# Editing a nanobody against a putative quinol monooxygenase

The target is a putative quinol monooxygenase from Chloracidobacterium.

Target sequence: MTPDGPVAIMVRLTARPGCEEKVLGAVSALIEPIRQHPHCLYYDFHVRADDPACFVSYEVWTSLENFRTHLASPFIAALQESARELLEYPLAYDILYSVKPARAGETVPFAEGTQLS

Starting nanobody (VHH) sequence: QVQLQESGGGLVQAGGSLRLSCAASGGTSSIKTMAWFRQAPGKAREFAAGITLDVEIADYEDSVKGRFTISRDNAKNTMYLQMNSLKPEDTAVYYCAATPQNLLFYGRVNEDYFYWGKGTQVTVSS

In silico complex, binder last:
Amino acid sequence: MTPDGPVAIMVRLTARPGCEEKVLGAVSALIEPIRQHPHCLYYDFHVRADDPACFVSYEVWTSLENFRTHLASPFIAALQESARELLEYPLAYDILYSVKPARAGETVPFAEGTQLS
Amino acid sequence: QVQLQESGGGLVQAGGSLRLSCAASGGTSSIKTMAWFRQAPGKAREFAAGITLDVEIADYEDSVKGRFTISRDNAKNTMYLQMNSLKPEDTAVYYCAATPQNLLFYGRVNEDYFYWGKGTQVTVSS
């Protein structure tokens, strides 16, 4: 397997009891701004079917370095205080590489052509 | 088994600087987040600074923000804490901690960390 090219990220959030609606609102507000980022190939947040306090993103970025730069941005840094107030646990993530990565510049069927909301 | 060894503690005058080191050994490829905690005399052990190793995002407790810088040597399994503008209130035993979990923004409670060093004393005289 080659680690070159796009990287997938799964982020997991657990809202504090009573903060579920605020977390839903916060993550909903992030979706369109992040989808507009030139290095974001896919971005969406989900609520777990079995736990309405648990939110999971699936994201694809052009490279790990571009994901790191996004995480270090003022946009993400501004969320730290609300994360401390609203989340039960520290935010966690996994870094994933495709078993069959697309080459640079190719459109992956799921990440580009679907316009997923 | 992961082992953590702190060094660099000592006595320094207020306004001075120290650099703490934490060397990790024994299965260190599994470590994803490292942190410094400190325990002042008569107080609980509390978070000071932390860093995720794969993306190197740092987090700081408010009282040290702007004075302390956490960093990592990519060629070694060593984490550093550069402490500038030290105050008598910074006097504490400083502990290195590590966990196999990627913790974004912060891992600020003792229970987030699996591995601990034995600590190094920092004393800031007025």
């Amino acid at each position: 397997m080659t680690p070159d090219g796009p990287v997938a990220i799964m982020v997991r959030l657990t809202a504090r009891p009573g903060c579920e609606e605020k977390v839903l609102g916060a993550v909903s507000a992030l979706i369109e701004p992040i989808r507009q980022h030139p290095h974001c190939l896919y971005y969406d947040f989900h609520v777990r079917a079995d736990d309405p306090a648990c939110f999971v993103s699936y994201e694809v970025w052009t490279s790990l370095e571009n994901f790191r730069t996004h995480l270090a941005s003022p946009f993400i840094a501004a969320l730290q205080e609300s994360a401390r107030e609203l989340l039960e646990y520290p935010l966690a993530y996994d870094i994933l590489y495709s078993v069959k990565p697309a080459r640079a510049g190719e459109t992956v069927p799921f990440a580009e052509g679907t316009q997923l909301s | 088994q992961v082992q953590l060894q702190e060094s660099g503690g000592g006595l320094v005058q207020a306004g001075g600087s120290l650099r703490l080191s934490c060397a990790a050994s024994g299965g260190t490829s599994s470590i994803k987040t490292m942190a410094w905690f400190r325990q002042a005399p008569g107080k609980a052990r509390e978070f000071a600074a932390g860093i995720t190793l794969d993306v190197e995002i740092a987090d700081y407790e408010d009282s040290v923000k702007g004075r302390f810088t956490i960093s990592r040597d990519n060629a070694k399994n060593t984490m550093y804490l550069q402490m500038n503008s030290l105050k008598p209130e910074d006097t504490a035993v400083y502990y290195c901690a590590a966990t196999p979990q990627n913790l974004l923004f912060y891992g600020r409670v003792n229970e987030d960390y699996f591995y601990w060093g034995k600590g190094t004393q920092v004393t800031v005289s007025s």

The site on the target spans helical residues from Leu64 to Arg84, the loop from Glu88 to Leu91 and the following strand through Ile95, along with Arg12 and Arg16. Numbering is sequential along each chain, with no antibody scheme.

All structures and effects on binding here are computed, not measured. Each trial edits the best design so far, called the parent sequence, and is compared with it.

## Trial 1: Y106F and D112P

What happens when the binder's CDR3 loses a hydroxyl through Y106F and an acid through D112P?

Prediction: The pair is computed to be strongly favorable and is carried forward. The starting design has no reliable placement on the target, but this one does. Binder Phe106 grazes target Arg84 and Pro90, while binder Pro112 makes no lasting contact. Such light contacts do not explain so large a gain.

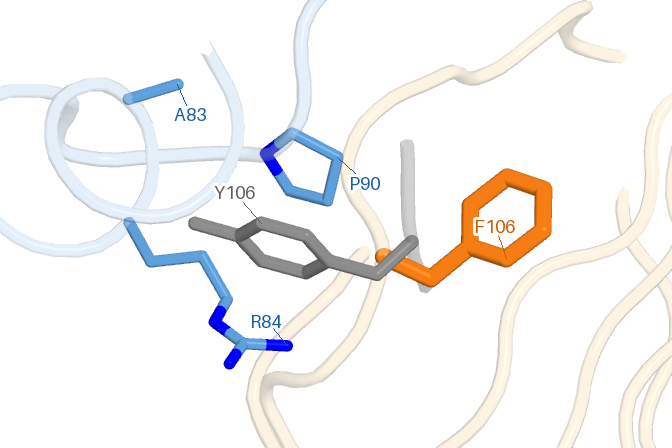
Y106F near target Ala83, Arg84 and Pro90, with the old side chain gray, the new one orange and target residues blue. Here and below, any dashes link polar atoms that lie close in one sampled model; the text goes by what most predictions agree on, which may be fewer bonds.

## Trial 2: P100K and R108K

How does CDR3 fare with two lysines, P100K and R108K?

Prediction: These edits are predicted to be helpful, and both join the parent sequence. Binder Arg108 gives up a hydrogen bond to the backbone of target Arg84, but also its closeness to the target's positive Arg16. Neither lysine holds a steady contact, and binder Phe105 leaves target Leu79. Reduced repulsion or a freer loop might contribute.

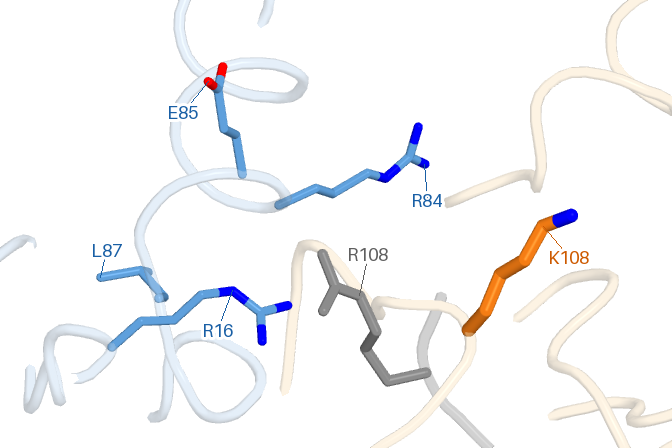
R108K near target Arg16 and Arg84.

## Trial 3: D54Q and N102I

What follows from D54Q in CDR2 together with N102I in CDR3?

Prediction: The combination is predicted to be very harmful and is dropped. In the parent sequence, Asp54 rests against target Ile95, and Asn102 holds target Tyr93 through packing and two hydrogen bonds to its backbone. The variant cannot be placed reliably. Isoleucine's side chain cannot hydrogen bond, which may matter, though either edit could be responsible.

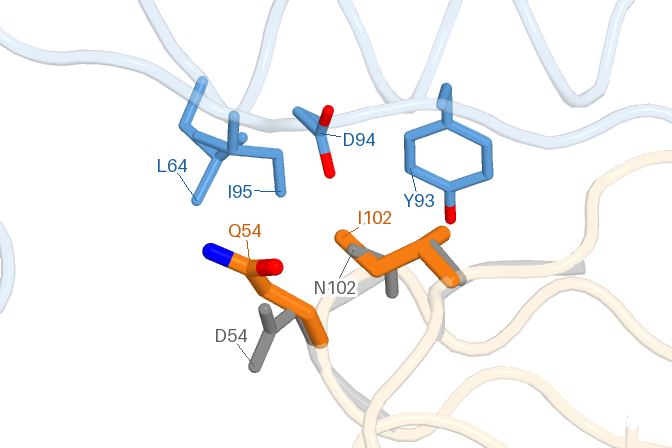
N102I and D54Q overlaid on the parent pose, near target Tyr93 and Ile95.

## Trial 4: V55K and Q101Y

What if V55K adds a charge and Q101Y adds a ring?

Prediction: This pair is computed to be strongly unfavorable, so the parent sequence stands. Binder Val55 lies against target Leu64 and Arg68, whereas binder Gln101 only brushes target Arg12 and Ala92. After the edits, no dependable pose remains. A lysine beside that leucine and Arg68 is plausibly a poor match, although the tyrosine may also interfere.

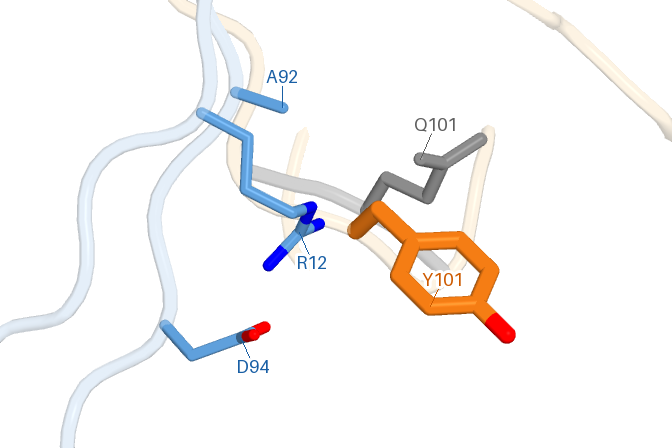
Q101Y overlaid on the parent pose, near target Arg12 and Ala92.

## Trial 5: Y113D

Does Y113D, trading a ring for an acid in CDR3, make a difference?

Prediction: It is predicted to be helpful and is kept. Neither side chain touches the target steadily. Nearby, binder Lys108 gains a backbone hydrogen bond to target Arg16, and binder Val109 settles against target Glu88 and Tyr89. The benefit therefore seems indirect, perhaps through loop shape.

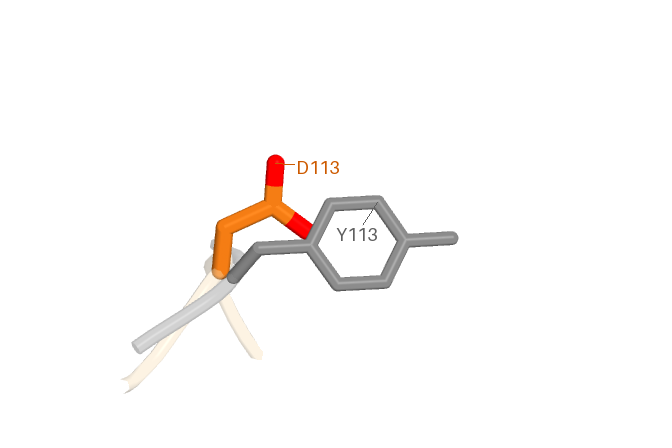
Y113D, with no target residue close enough to draw.

## Trial 6: L103I

What does moving a side-chain branch with L103I do?

Prediction: The edit is computed to be unfavorable, and leucine stays. Both isomers contact target Pro90 and Ala92, but binder Phe106 now loses target Pro90, and binder Val109 loses target Glu88. Branching nearer the backbone may disturb how the rest of CDR3 sits.

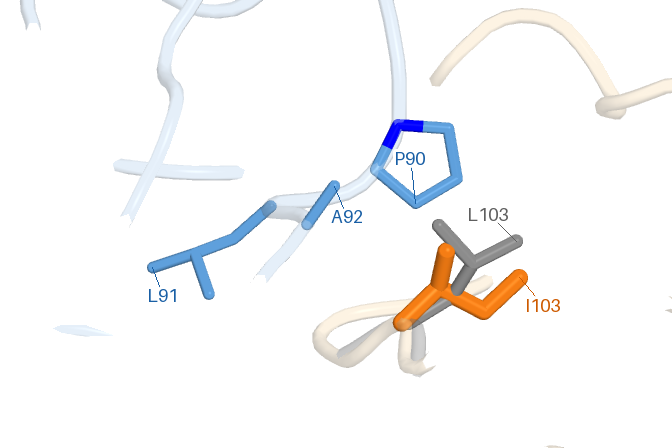
L103I beside target Pro90, Leu91 and Ala92.

## Trial 7: L104I

What about the same swap one position along, L104I?

Prediction: This edit is predicted to be harmless, with no clear gain, and is not adopted. Binder Leu104 nestles among target Leu71, Leu91 and Tyr93. Isoleucine keeps only the packing and backbone hydrogen bond with Leu91, which apparently suffices for a similar hydrophobic residue.

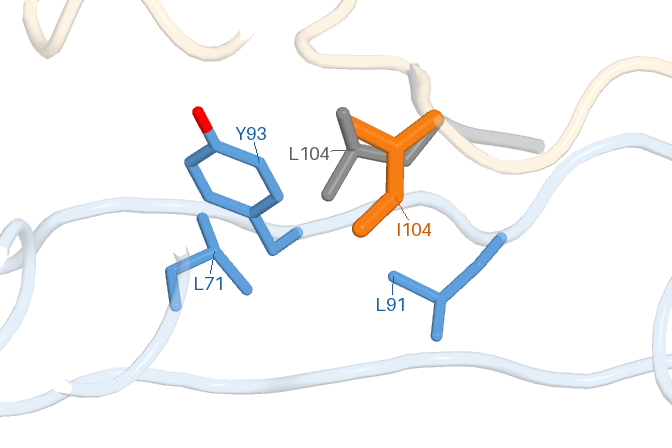
L104I beside target Leu71, Leu91 and Tyr93.

## Trial 8: V55P

How does CDR2 respond to V55P?

Prediction: Proline is predicted to be harmful, and valine remains. Packing shifts from target Leu64 and Arg68 to Arg68 and Leu71. New contacts appear, including a salt bridge from binder Asp54 to target Arg68, but those gained in trial 5 vanish. Proline's constrained backbone may reseat the binder at a net cost.

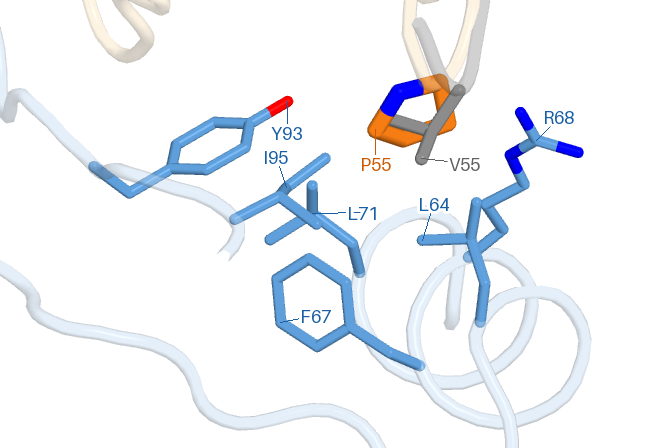
V55P near target Leu64, Arg68 and Leu71.

## Trial 9: F106N

What happens when F106N replaces a ring with a small amide?

Prediction: The change is computed to be strongly unfavorable and is discarded. In the parent sequence, Phe106 now leans on target Pro90, and its backbone hydrogen bonds to target Arg84. Asparagine merely rests against Arg84. Binder Asp59 also loses its bonds to target Gln80 and Arg84, and binder Tyr60 loses Arg84, suggesting that the ring helps organize this polar network.

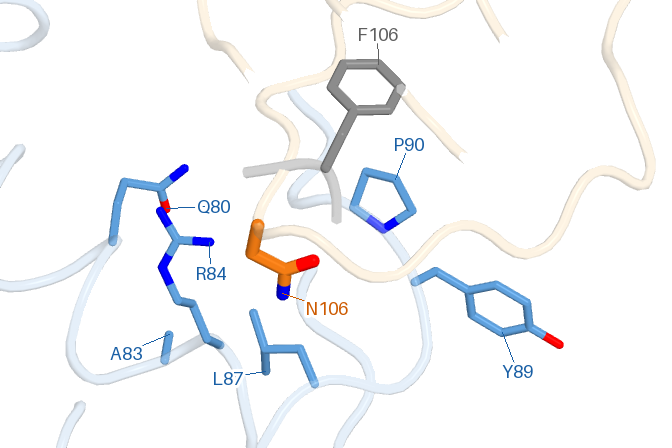
F106N near target Gln80, Arg84 and Pro90.

## Trial 10: D59H and L103F

What do two new rings, D59H and L103F, bring?

Prediction: Together they are predicted to be very harmful, and neither is kept. Binder Asp59 hydrogen bonds to target Gln80 and forms a salt bridge with target Arg84; histidine only skims Gln80. Binder Phe103 still meets target Pro90 and Ala92, but binder Asn102 loses a hydrogen bond to target Tyr93. Lost charge and added bulk may both count.

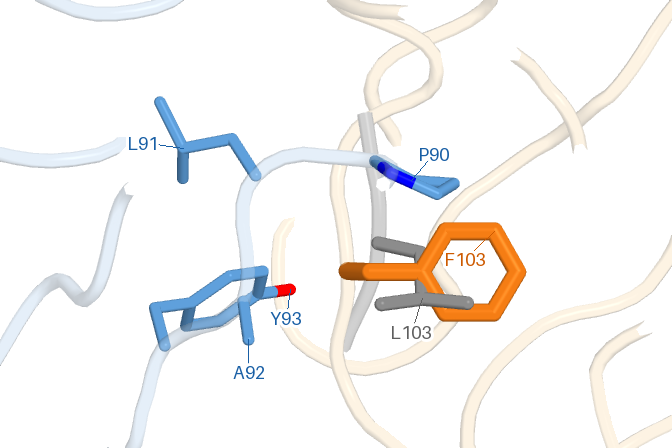
L103F beside target Pro90, Ala92 and Tyr93.

## Trial 11: D59E and F106Q

How does a longer acid, D59E, work alongside F106Q?

Prediction: The pair is computed to be unfavorable and is set aside. Binder Glu59 keeps the hydrogen bond to target Gln80 but not the salt bridge to target Arg84. Binder Gln106 touches those two residues instead of target Pro90. Retaining the charge evidently does not guarantee the geometry of a salt bridge.

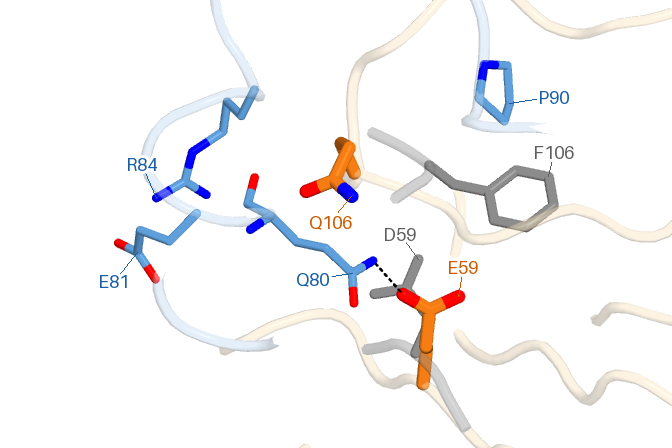
F106Q and D59E near target Gln80, Arg84 and Pro90.

## Trial 12: L104P and F106S

What comes of putting L104P and F106S into CDR3?

Prediction: These edits are predicted to be very harmful and are dropped. No trustworthy pose remains. Binder Leu104 pairs backbones with target Leu91, and proline, lacking an amide hydrogen, could upset that pairing. Serine also offers little to replace the ring against target Pro90.

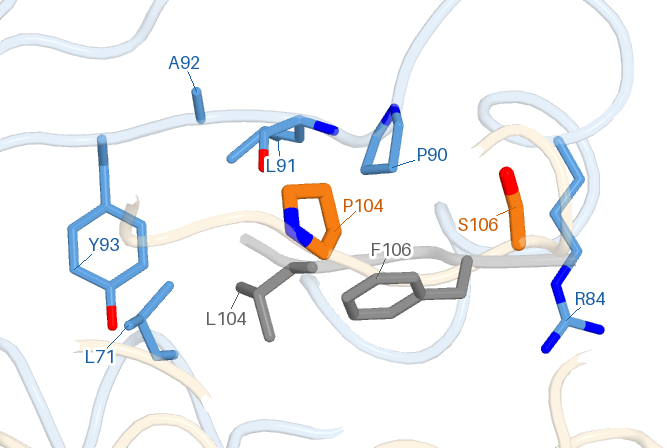
L104P and F106S overlaid on the parent pose, near target Arg84, Pro90 and Leu91.

## Trial 13: I57L and F106K

Where do I57L and F106K take the design?

Prediction: The result is computed to be strongly unfavorable, leaving the parent sequence unchanged. Binder Leu57 preserves isoleucine's contacts with target Leu71 and Ala72. Binder Lys106 trades target Pro90 and Arg84 for Gln80, and binder Asp59 and Tyr60 lose their bonds as in trial 9. Lysine near the target's positive Arg84 is the likelier cause, though it is not tested alone.

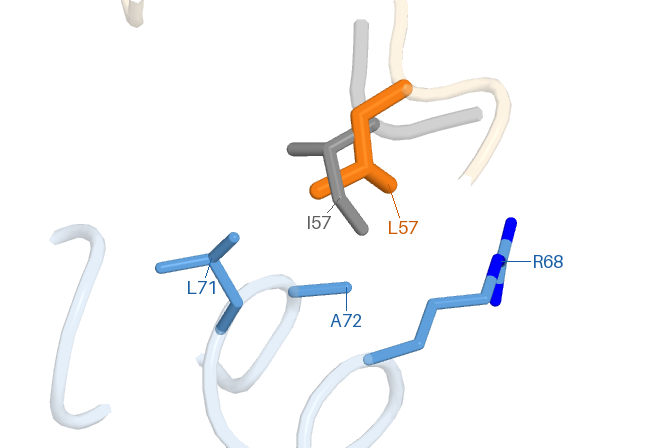
I57L beside target Arg68, Leu71 and Ala72.

## Trial 14: K108R and P112D

What if K108R and P112D restore two starting residues?

Prediction: The reversal is predicted to be helpful and becomes the parent sequence. Binder Lys108 has a backbone hydrogen bond to target Arg16; arginine instead lies against Arg16 and forms a salt bridge with target Glu88. That bridge may outweigh both the nearby like charge and the lost contacts, including one that binder Pro112 by now makes with target Pro90.

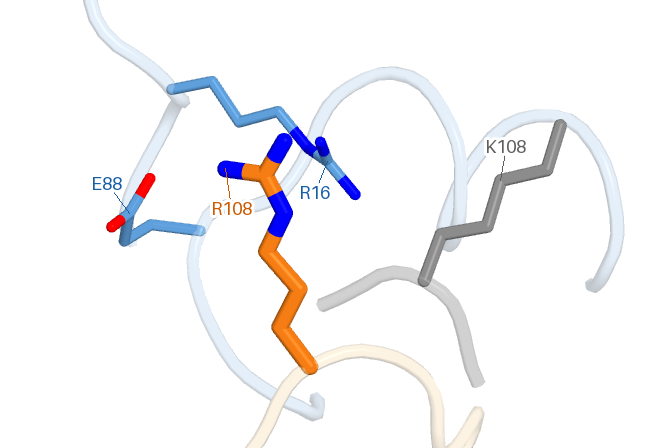
K108R near target Arg16 and Glu88, with the old binder overlaid on the new pose.

## Trial 15: L103I and F106Q

How do L103I and F106Q behave together?

Prediction: They are computed to be strongly unfavorable and are not retained. Binder Ile103 keeps target Pro90 and Ala92, but binder Gln106 exchanges target Pro90 and Arg84 for Gln80. Binder Asp59, Lys65 and Phe105 all lose that glutamine. A new salt bridge from Lys65 to target Glu81 apparently cannot compensate.

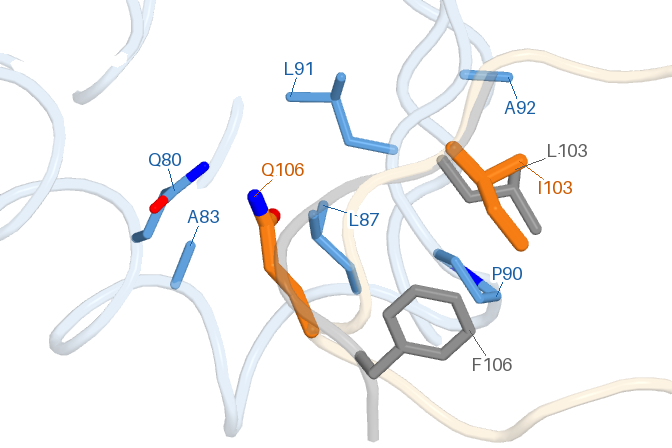
L103I and F106Q near target Gln80, Pro90 and Ala92.

## Trial 16: I57F and L103M

What happens with two hydrophobic exchanges, I57F and L103M?

Prediction: The pair is predicted to be harmful, so the parent sequence holds. Binder Ile57 touches target Arg68, Leu71 and Ala72, while phenylalanine reaches only Leu71. Binder Met103 keeps target Pro90 but loses Ala92. Shape seems to matter as well as hydrophobicity.

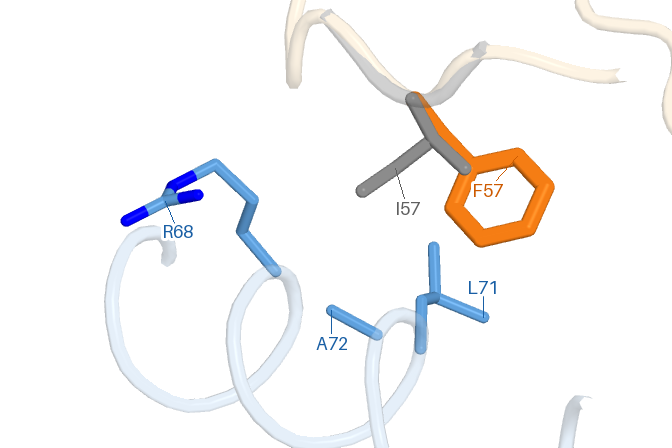
I57F beside target Arg68, Leu71 and Ala72.

## Trial 17: L104D and N110S

What is the effect of an acid, L104D, combined with N110S?

Prediction: This variant is computed to be strongly unfavorable and is discarded. In the parent sequence, Leu104 sits against target Leu71 and Tyr93, and Asn110 against target Tyr89. The variant has no reliable placement, plausibly because burying a charge at binder position 104 is costly.

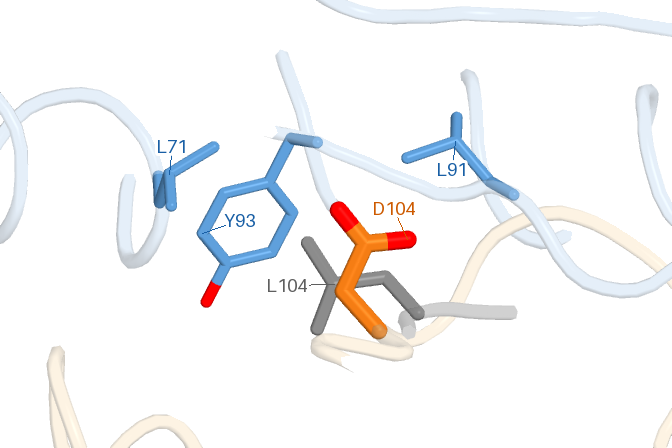
L104D near target Leu71, Leu91 and Tyr93.

## Trial 18: L103I and L104S

How do the adjacent edits L103I and L104S fare?

Prediction: They are predicted to be very harmful and are dropped. Binder Ile103 retains target Pro90 and Ala92. Binder Ser104 keeps the backbone pairing with target Leu91 and gains a hydrogen bond to target Gln80, but leaves target Leu71 and Tyr93. Binder Phe105 loses target Gln80 and Ala83. Reduced hydrophobic bulk probably adds to the cost of L103I.

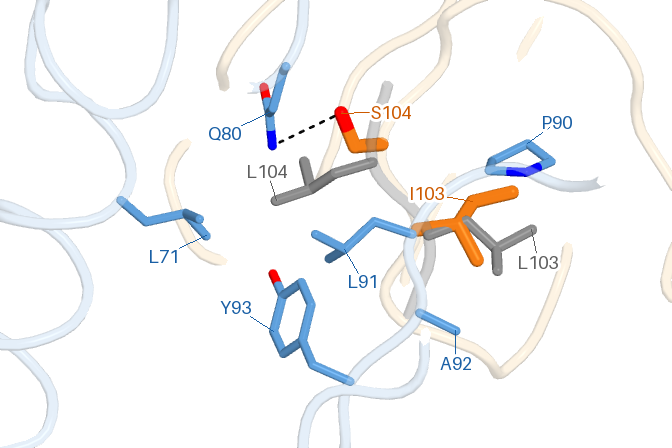
L104S and L103I near target Leu71, Gln80, Leu91 and Tyr93.

## The resulting design: P100K, Y106F and Y113D

The best design comes from trial 14. Its three net edits are together computed to be strongly favorable relative to the start.

Final sequence: QVQLQESGGGLVQAGGSLRLSCAASGGTSSIKTMAWFRQAPGKAREFAAGITLDVEIADYEDSVKGRFTISRDNAKNTMYLQMNSLKPEDTAVYYCAATKQNLLFFGRVNEDDFYWGKGTQVTVSS

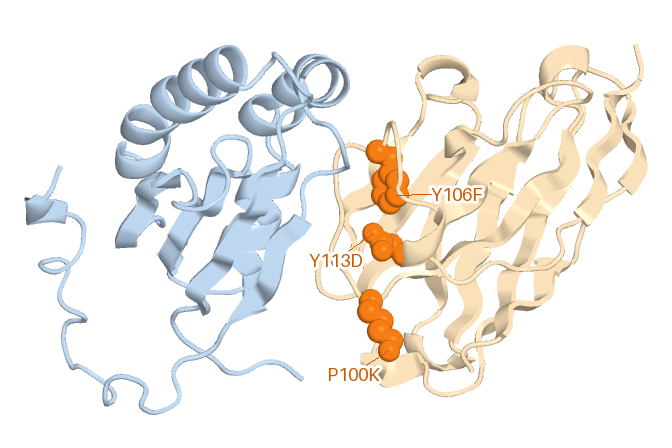
The final complex, with the target pale blue, the binder pale orange and side chains that differ from the start as orange spheres.

## What does this target want from a binder?

The predictions favor a hydrophobic CDR3 stretch held by backbone hydrogen bonds, from binder Asn102 to target Tyr93 and from binder Leu104 to target Leu91. Binder position 103 does best as leucine over target Pro90 and Ala92, while 104 accepts leucine or isoleucine. Binder Phe105, never edited, covers target Leu79, Gln80, Ala83 and Leu91. Phenylalanine is favored at binder position 106, against target Pro90.

In CDR2, the predictions favor compact, nonpolar Val55 and Ile57 against the target's helical surface. Complementary charges border this core: binder Asp59 and Asp62 pair with target Arg84, and binder Arg108 with target Glu88. Away from direct contact, aspartate is favored over tyrosine at binder position 113.

The predictions argue against polar or charged residues at binder positions 104 and 106, proline at 55 or 104, lysine at 55, and replacing Asp59, Asn102 or Leu103. Much of this rests on paired edits, so the clearest cases to avoid are those tested alone: V55P, L103I and, above all, F106N.